# Design review: an antibody Fv against a bAvd-like domain-containing protein

Target, a bAvd-like domain-containing protein: MEPIEEATKCYDQMLIVERYERVISYLYPIAQSIPSKHGVAREMFLKCLLGQVELFIVAGKSNQVSKLYAAHAGLAMLRFWLRFLAGIQKPHAMTPHQVETAQVLIAEVGRILGSWIGRVNRKGQAGK

Starting Fv, numbered sequentially along each chain: VH: EVQLVESGGGLIQPGGSLRLSCAASGLPIFIYYMHWVRQAPGKGLEWVSVLLGLGYTSYADSVKGRFTISRNNSKNTLYLQMNSLRAEDTAIYYCARISIDESSSWGQGTLVTVSS VL: DIQMTQSPSSVSASVGDRVTITCRASQGISIFLAWYQQKPGKAPQLLIYAADKLQSGVPPRFSGSGSGTDFTLTITSLQPEDFASYYCQQRSVRPPLTFGGGTKVEIK

Predicted complex (target, then binder):
Amino acid sequence: MEPIEEATKCYDQMLIVERYERVISYLYPIAQSIPSKHGVAREMFLKCLLGQVELFIVAGKSNQVSKLYAAHAGLAMLRFWLRFLAGIQKPHAMTPHQVETAQVLIAEVGRILGSWIGRVNRKGQAGK
Amino acid sequence: EVQLVESGGGLIQPGGSLRLSCAASGLPIFIYYMHWVRQAPGKGLEWVSVLLGLGYTSYADSVKGRFTISRNNSKNTLYLQMNSLRAEDTAIYYCARISIDESSSWGQGTLVTVSS
Amino acid sequence: DIQMTQSPSSVSASVGDRVTITCRASQGISIFLAWYQQKPGKAPQLLIYAADKLQSGVPPRFSGSGSGTDFTLTITSLQPEDFASYYCQQRSVRPPLTFGGGTKVEIK
């Protein structure tokens, strides 16, 4: 139906980055408020949160499905840190409401990434 | 689901000031690209301003220096402060969440009339 | 800033007619073009995004095409509820998210 176009790859990349900006906009101020007592965890979380954008951009500029799977692994790491921070007590790093809201936003990004991976896999099969 | 409701429009003299509000329901507005768009009577749509979640703002040249977009996150409300109003600013003002895909929302608009 | 030139400014048509509206960008915007429908007294409603993707609930008689600088909205078999104003909007990268001047579709 559709030939592989640069515009189609650009759309997928721009859409997922735009959606992921919602995740950053929500979590970045929360992460900045994590108590200094948990500073190592805060730093690791921020690196994971912000570094995810690079994984999406690299996936959009590459013809390799492996870059999309790397982006998927990055989201899994972000979900791990979110669960880890949710478990920290005395003082708390994140509230249950913040974690729930973040998981909803991350799930939407995950759905978009899954659809993107599916399209790339179908085109790879068609080339055989 | 997001609902957007504008308020604060009315009649004002040239040189006056007015603040528009846009109350949002649903998820926090600071995670979206939030826009103001206006439409003068009988005319087309004109983009006015945007506010992004981390504070980036941009304005149309026609309003730059006179209008300020802002938000109150605890009230989930977007604002447009309009100063030094001119007759040319007479329009219906819409707040909108605009995205590159189908996930866009518009309010019903609030009328601002600038007249002696 | 990216200028959007929309034509025609108005069209008179009958129910059942095919209507074509064009939009030209002053710079390449890839596929990041949206079409809106606006009825009197109402907010604009999204019809088409990413040049050719229909918003959920939009009838299939609406279609969009184009990329780069030249874009087209087509209404096949015009219906009574389609008499409205139509606007294109570029959404490429950054504000301003400029609009075309609009096209009023009127009953003949």

All structures and binding outcomes here are computed rather than measured.

## Heavy F30N and light P96A

Carrying heavy F30N and light P96A, the binder is predicted to attach more firmly. In CDR-H1, the phenylalanine rests against target S25 and Y26, whereas the asparagine only grazes S25. Light 96 makes no lasting contact in either form, so the contacts do not explain the gain. This variant becomes the current lead.

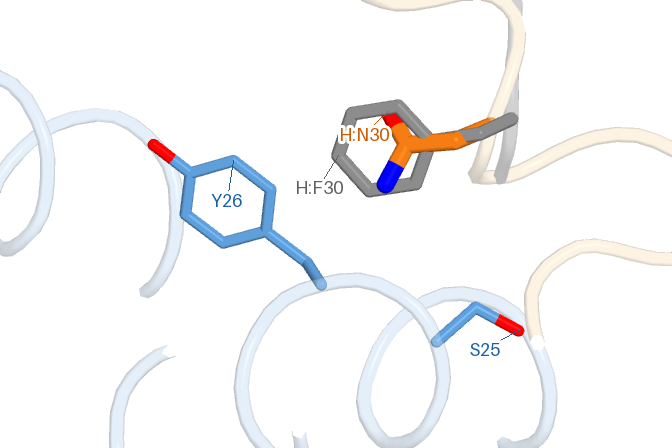
Heavy F30N beside target S25 and Y26, with the old side chain gray, the new one orange and target residues blue. Each close-up shows one of several predicted models, with close polar atoms joined by dashes; some don't hold up in repeat predictions, and the text doesn't count them.

## Heavy Y33A, heavy I100Y and light A50K

Grafting these three substitutions onto the current lead loosens its predicted grip. Heavy A33 cannot make the tyrosine's hydrogen bond to target E21. In CDR-H3, Y100 keeps target M14 and E18 but loses the isoleucine's packing on Y11 and L15 and its backbone hydrogen bond to E18. Light K50 also loses target Y11, and the pose shifts. Any of these losses could contribute, and the variant is dropped.

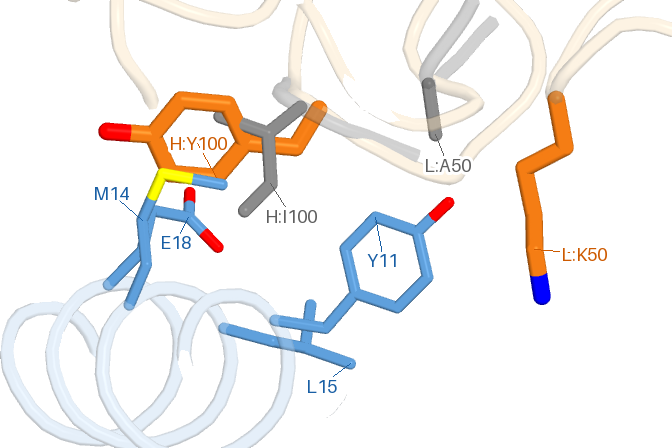
Heavy I100Y and light A50K with target Y11, M14, L15 and E18.

## Light F32N and S92Y

This variant's affinity is estimated to be higher than the current lead's. Light N32, in CDR-L1, keeps target M14 but gives up the phenylalanine's contacts with C10 and Y11. In CDR-L3, Y92 packs against M14, which serine hardly reaches, and heavy I100 gains a backbone hydrogen bond to target Y11. Aromatic rings suit methionine, so the new packing may help. Both substitutions are carried forward.

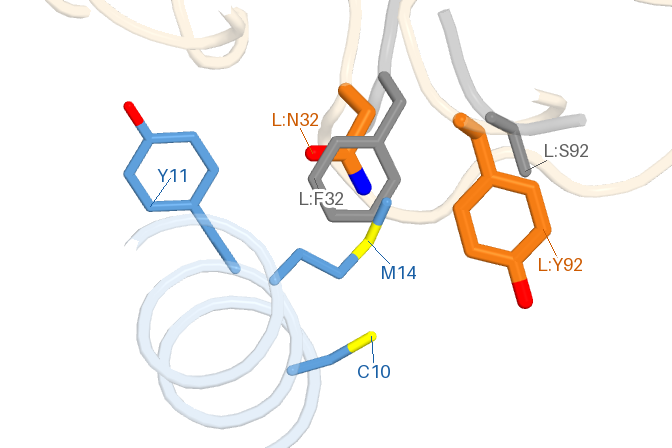
Light F32N and S92Y with target C10, Y11 and M14.

## Heavy I100W and light N32Y

Together, heavy I100W and light N32Y greatly destabilize the modelled complex. Heavy W100 covers the same target residues as isoleucine but loses the backbone hydrogen bond to Y11. Light Y32 still meets target M14, yet light Y92 loses M14 and light R94 loses its salt bridge to target E18. The larger rings may crowd their neighbours. The lead stands.

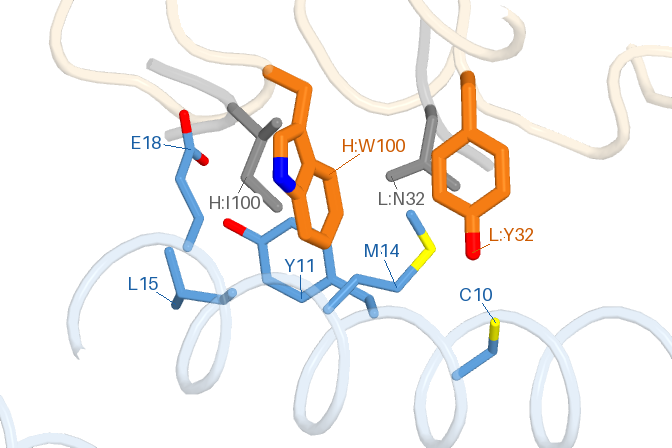
Heavy I100W and light N32Y with target C10, Y11, M14, L15 and E18.

## Heavy G53R and light I31R

With both arginines in place, the binder is expected to bind far more loosely. In the lead, heavy G53 of CDR-H2 skims target S25, and light I31 packs against target A7 and Y11. Long, charged side chains may fit these spots poorly, but no reliable pose emerges to show it. Neither is kept.

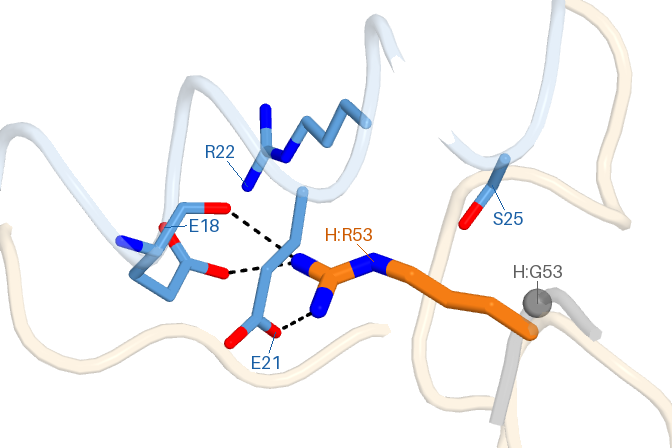
Heavy G53R with target E18, E21, R22 and S25.

## Heavy L27F, Y33T, G53P and S103Y

Carrying these four substitutions, the binder is predicted to attach less firmly. Heavy F27 loses faint contacts with target T101 and L105, heavy Y103 loses equally faint ones with target R19 and R22, and heavy P53 only brushes target S25. The clearest loss is heavy Y33's hydrogen bond and packing with target E21, which threonine is probably too short to reach. The lead is unchanged.

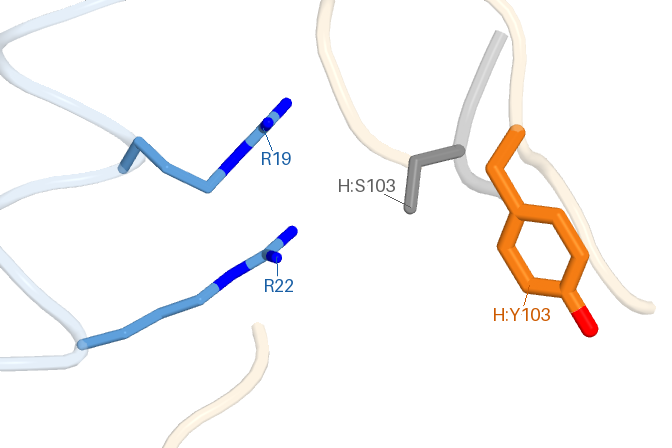
Heavy S103Y with target R19 and R22.

## Heavy G53T and light P95E

Adding heavy G53T and light P95E leaves the predicted grip about the same. The threonine hydrogen-bonds to target E21 and S25, while light 95 stays out of contact. The new bonds may only repay the cost of shedding water, or be offset by heavy L54 losing target P29. The variant is not adopted.

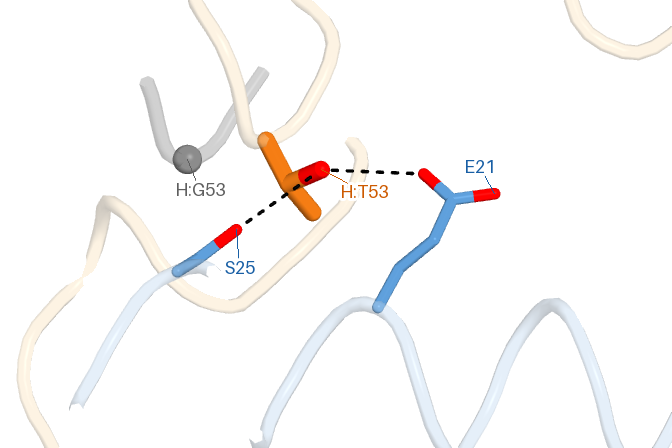
Heavy G53T with target E21 and S25.

## Heavy G53Y, heavy I100V, light I31S and light Y92N

This variant's affinity is estimated to be far below the current lead's. It adds bulk near target S25 while shrinking heavy I100, light I31 and light Y92, which together cover target A7, Y11, M14 and L15. Thinner hydrophobic packing is a plausible cause, though the model settles on no dependable pose. The variant is discarded.

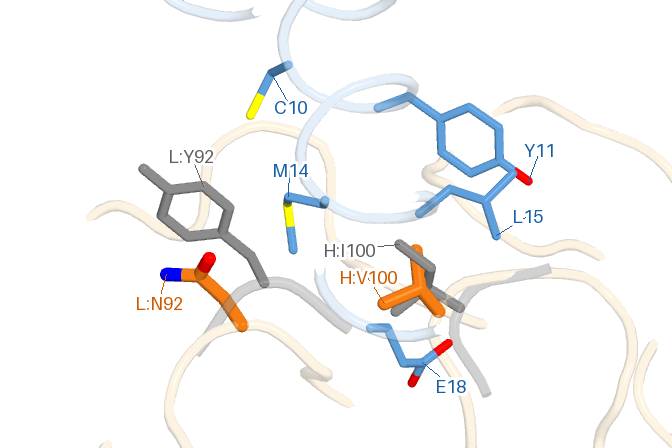
Heavy I100V and light Y92N with target C10, Y11, M14, L15 and E18.

## Heavy P28H, Y33R and I100Y

These substitutions destabilize the predicted complex. Heavy H28 loses the proline's contact with target Y26, and heavy Y100 again loses target Y11. Heavy R33 replaces the tyrosine's hydrogen bond and packing with a salt bridge to target E21, but light R94 loses its own bridge to E18. The new charge pair apparently cannot offset the losses, and the lead stays.

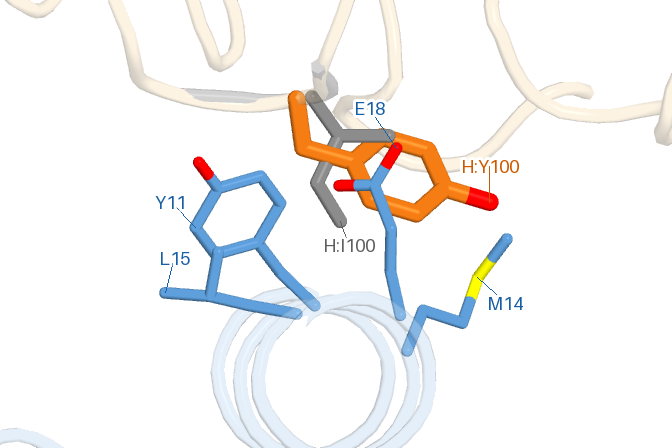
Heavy I100Y with target Y11, M14, L15 and E18.

## Heavy I31Y, heavy Y32F, light Y49W and light Y92L

Once these four go in, the binder is expected to bind much more loosely. Heavy Y31 keeps target R22, Y26 and L105, heavy F32 keeps R22, and light L92 keeps M14. In the framework, light W49 packs more fully against target Y11. Heavy P28 loses target Y26, but the contacts hardly explain so large a drop. None is retained.

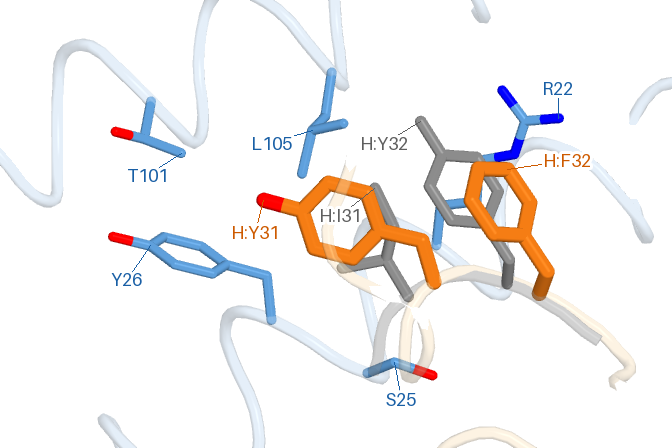
Heavy I31Y and Y32F with target R22, S25, Y26, T101 and L105.

## Heavy Y33P, heavy L54D and light R94K

Carrying this set, the binder is predicted to attach far less firmly, with no trustworthy pose. Proline removes the heavy Y33 hydroxyl that binds target E21. Aspartate puts a negative charge near that glutamate, where heavy L54 packs against target S25 and P29. Lysine keeps light R94's charge but lacks the forked guanidinium group that pairs with target E18 and E21. Any could be responsible, and the lead holds.

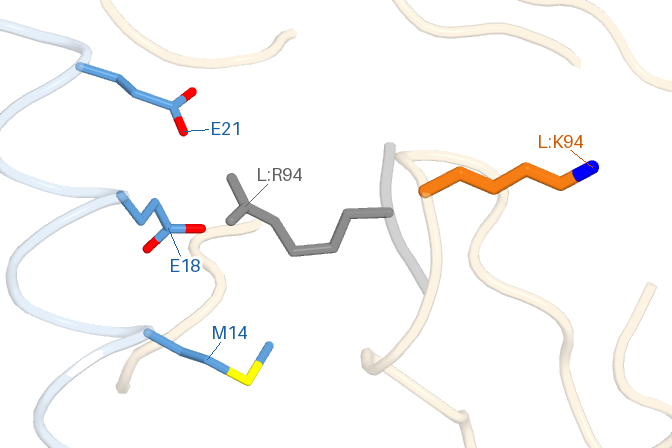
Light R94K, laid onto the earlier design's pose, with target M14, E18 and E21.

## Heavy I100K and light Y92M

Grafting this pair onto the current lead sharply loosens its predicted grip. Heavy K100 keeps the isoleucine's contacts but brings a charge against hydrophobic target M14 and L15, which may be costly. Light M92 scarcely reaches M14, light N32 loses it, and light R94's salt bridge to target E18 disappears. The pair is rejected.

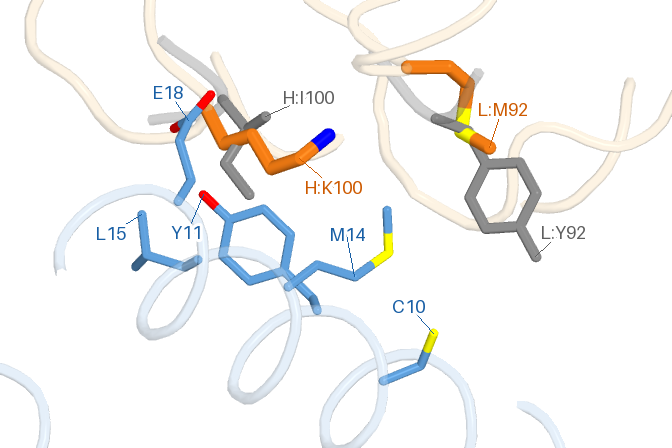
Heavy I100K and light Y92M with target C10, Y11, M14, L15 and E18.

## Heavy I31W, heavy L54Y, heavy I100N and light R94Y

The estimated affinity of this variant is far lower than the current lead's. Heavy W31 trades target R22 and Y26 for T101, and heavy Y54 trades target P29 for E21. Polar heavy N100 keeps its backbone hydrogen bonds but stops packing against target M14, L15 and E18. Uncharged light Y94 cannot form salt bridges to target E18 and E21. These losses probably outweigh new light-chain packing on target A7 and C10, and the lead remains.

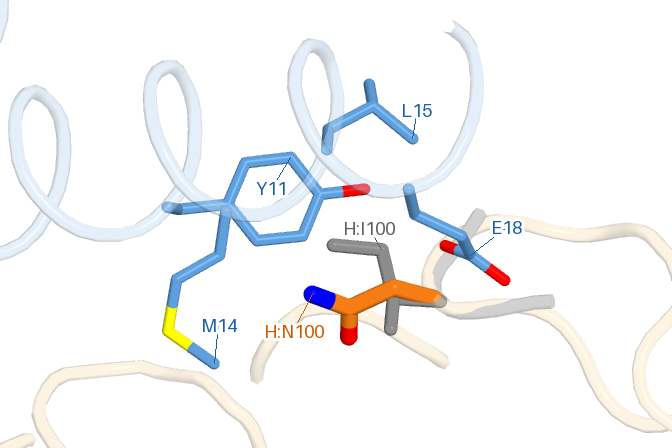
Heavy I100N with target Y11, M14, L15 and E18.

## Heavy I31L, L52K and I100L

These three substitutions stabilize the modelled complex. Heavy L31 exchanges target R22 for S25. Heavy K52 forms a salt bridge with target E21, where leucine makes no steady contact. Heavy L100 stops packing against target Y11 but keeps M14, L15, E18 and both backbone hydrogen bonds. Adding a charge pair while preserving most hydrophobic packing may explain the gain. The variant becomes the current lead.

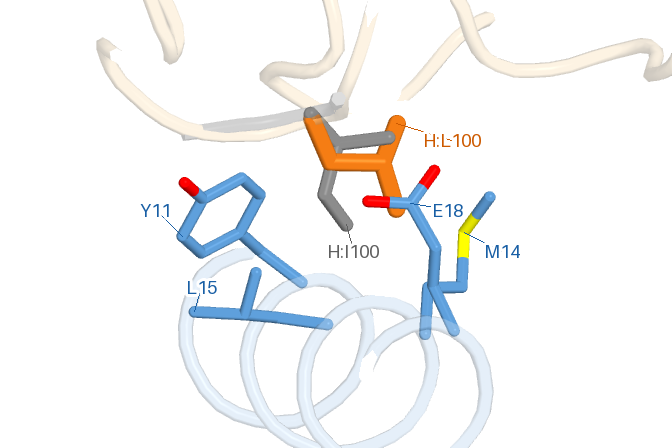
Heavy I100L with target Y11, M14, L15 and E18.

## Light S30G and R91L

With light S30G and R91L, the binder is expected to bind much as before. Glycine gives up the serine's hydrogen bond to the backbone of target A7, and position 91 only grazes target M14 either way. Neither side chain appears essential, and the lead is kept.

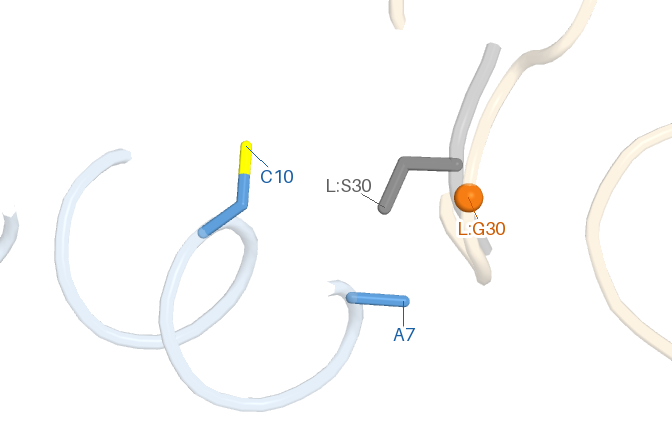
Light S30G with target A7 and C10.

## Heavy G53I, heavy S99T and light R91L

Carrying these substitutions, the binder is predicted to attach less firmly. Heavy I53 packs against target E21 and R22, beyond glycine's reach, while heavy T99 and light L91 remain marginal contacts. Heavy L31 gains a backbone hydrogen bond to R22 but loses target S25, Y26 and L105, which may outweigh the new packing. The variant is set aside.

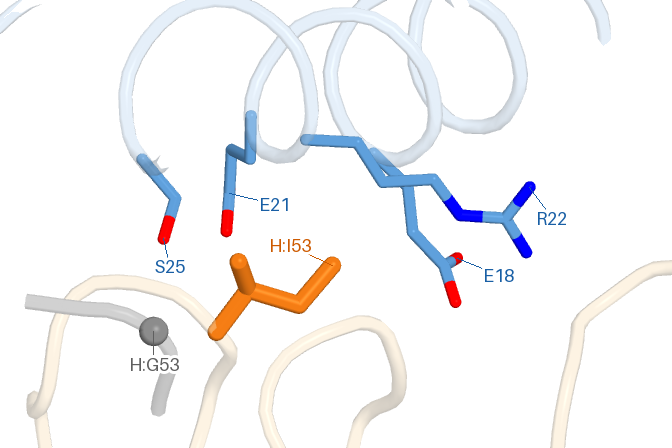
Heavy G53I with target E18, E21, R22 and S25.

## Heavy L31F, heavy G53I, light S30G and light P95S

Grafting these four onto the current lead improves its predicted grip. Heavy I53 again packs against target E21 and R22. Heavy F31 gives up target S25 and Y26 but makes the backbone hydrogen bond to R22 while packing against both R22 and L105. Its longer reach may complement I53, though no variant isolates this. Heavy L54 moves onto target E21 and I24, and heavy K52 loses its salt bridge. Light G30 loses the hydrogen bond to target A7, and light 95 stays out of contact. All four are carried forward.

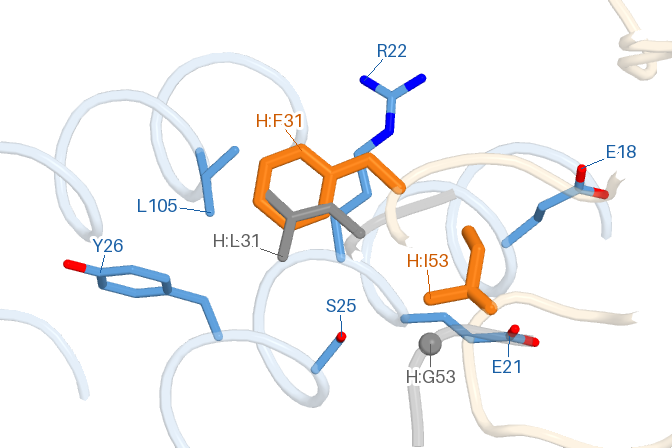
Heavy L31F and G53I with target E18, E21, R22, S25, Y26 and L105.

## The resulting design

This last variant is the best overall, with a confidently modelled interface and far stronger predicted binding than the starting Fv. It carries heavy F30N, I31F, L52K, G53I and I100L, and light S30G, F32N, S92Y, P95S and P96A.

Final Fv: VH: EVQLVESGGGLIQPGGSLRLSCAASGLPINFYYMHWVRQAPGKGLEWVSVLKILGYTSYADSVKGRFTISRNNSKNTLYLQMNSLRAEDTAIYYCARISLDESSSWGQGTLVTVSS VL: DIQMTQSPSSVSASVGDRVTITCRASQGIGINLAWYQQKPGKAPQLLIYAADKLQSGVPPRFSGSGSGTDFTLTITSLQPEDFASYYCQQRYVRSALTFGGGTKVEIK

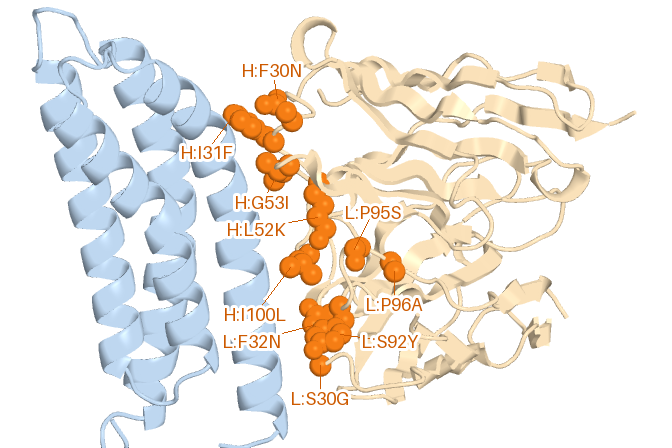
The whole final complex, with the target pale blue, the binder pale orange and side chains that differ from the start as orange spheres.

## What this target wants from a binder

The predictions favor hydrophobic cover over target Y11, M14 and L15. Leucine or isoleucine suits heavy 100, supported by light I31 and A50 at Y11 and light Y92 at M14. Every variant with an aromatic, polar, charged or smaller residue at heavy 100 fares worse, though always alongside other substitutions.

The target's charged residues favor specific partners: light R94 for E18, heavy D101 for R19 and the hydroxyl of heavy Y33 for E21. Farther along, the predictions favor nonpolar packing from heavy F31 against target R22 and L105, heavy I53 against E21 and R22, and heavy L54 against I24 and S25. Heavy I53 appears to depend on its accompanying substitutions.

The same predictions argue against replacing heavy Y33 or light R94, and against arginine or tyrosine at heavy 53 and tyrosine or tryptophan at heavy 31. An added hydrogen bond or salt bridge seems worth little when it comes at the expense of existing packing.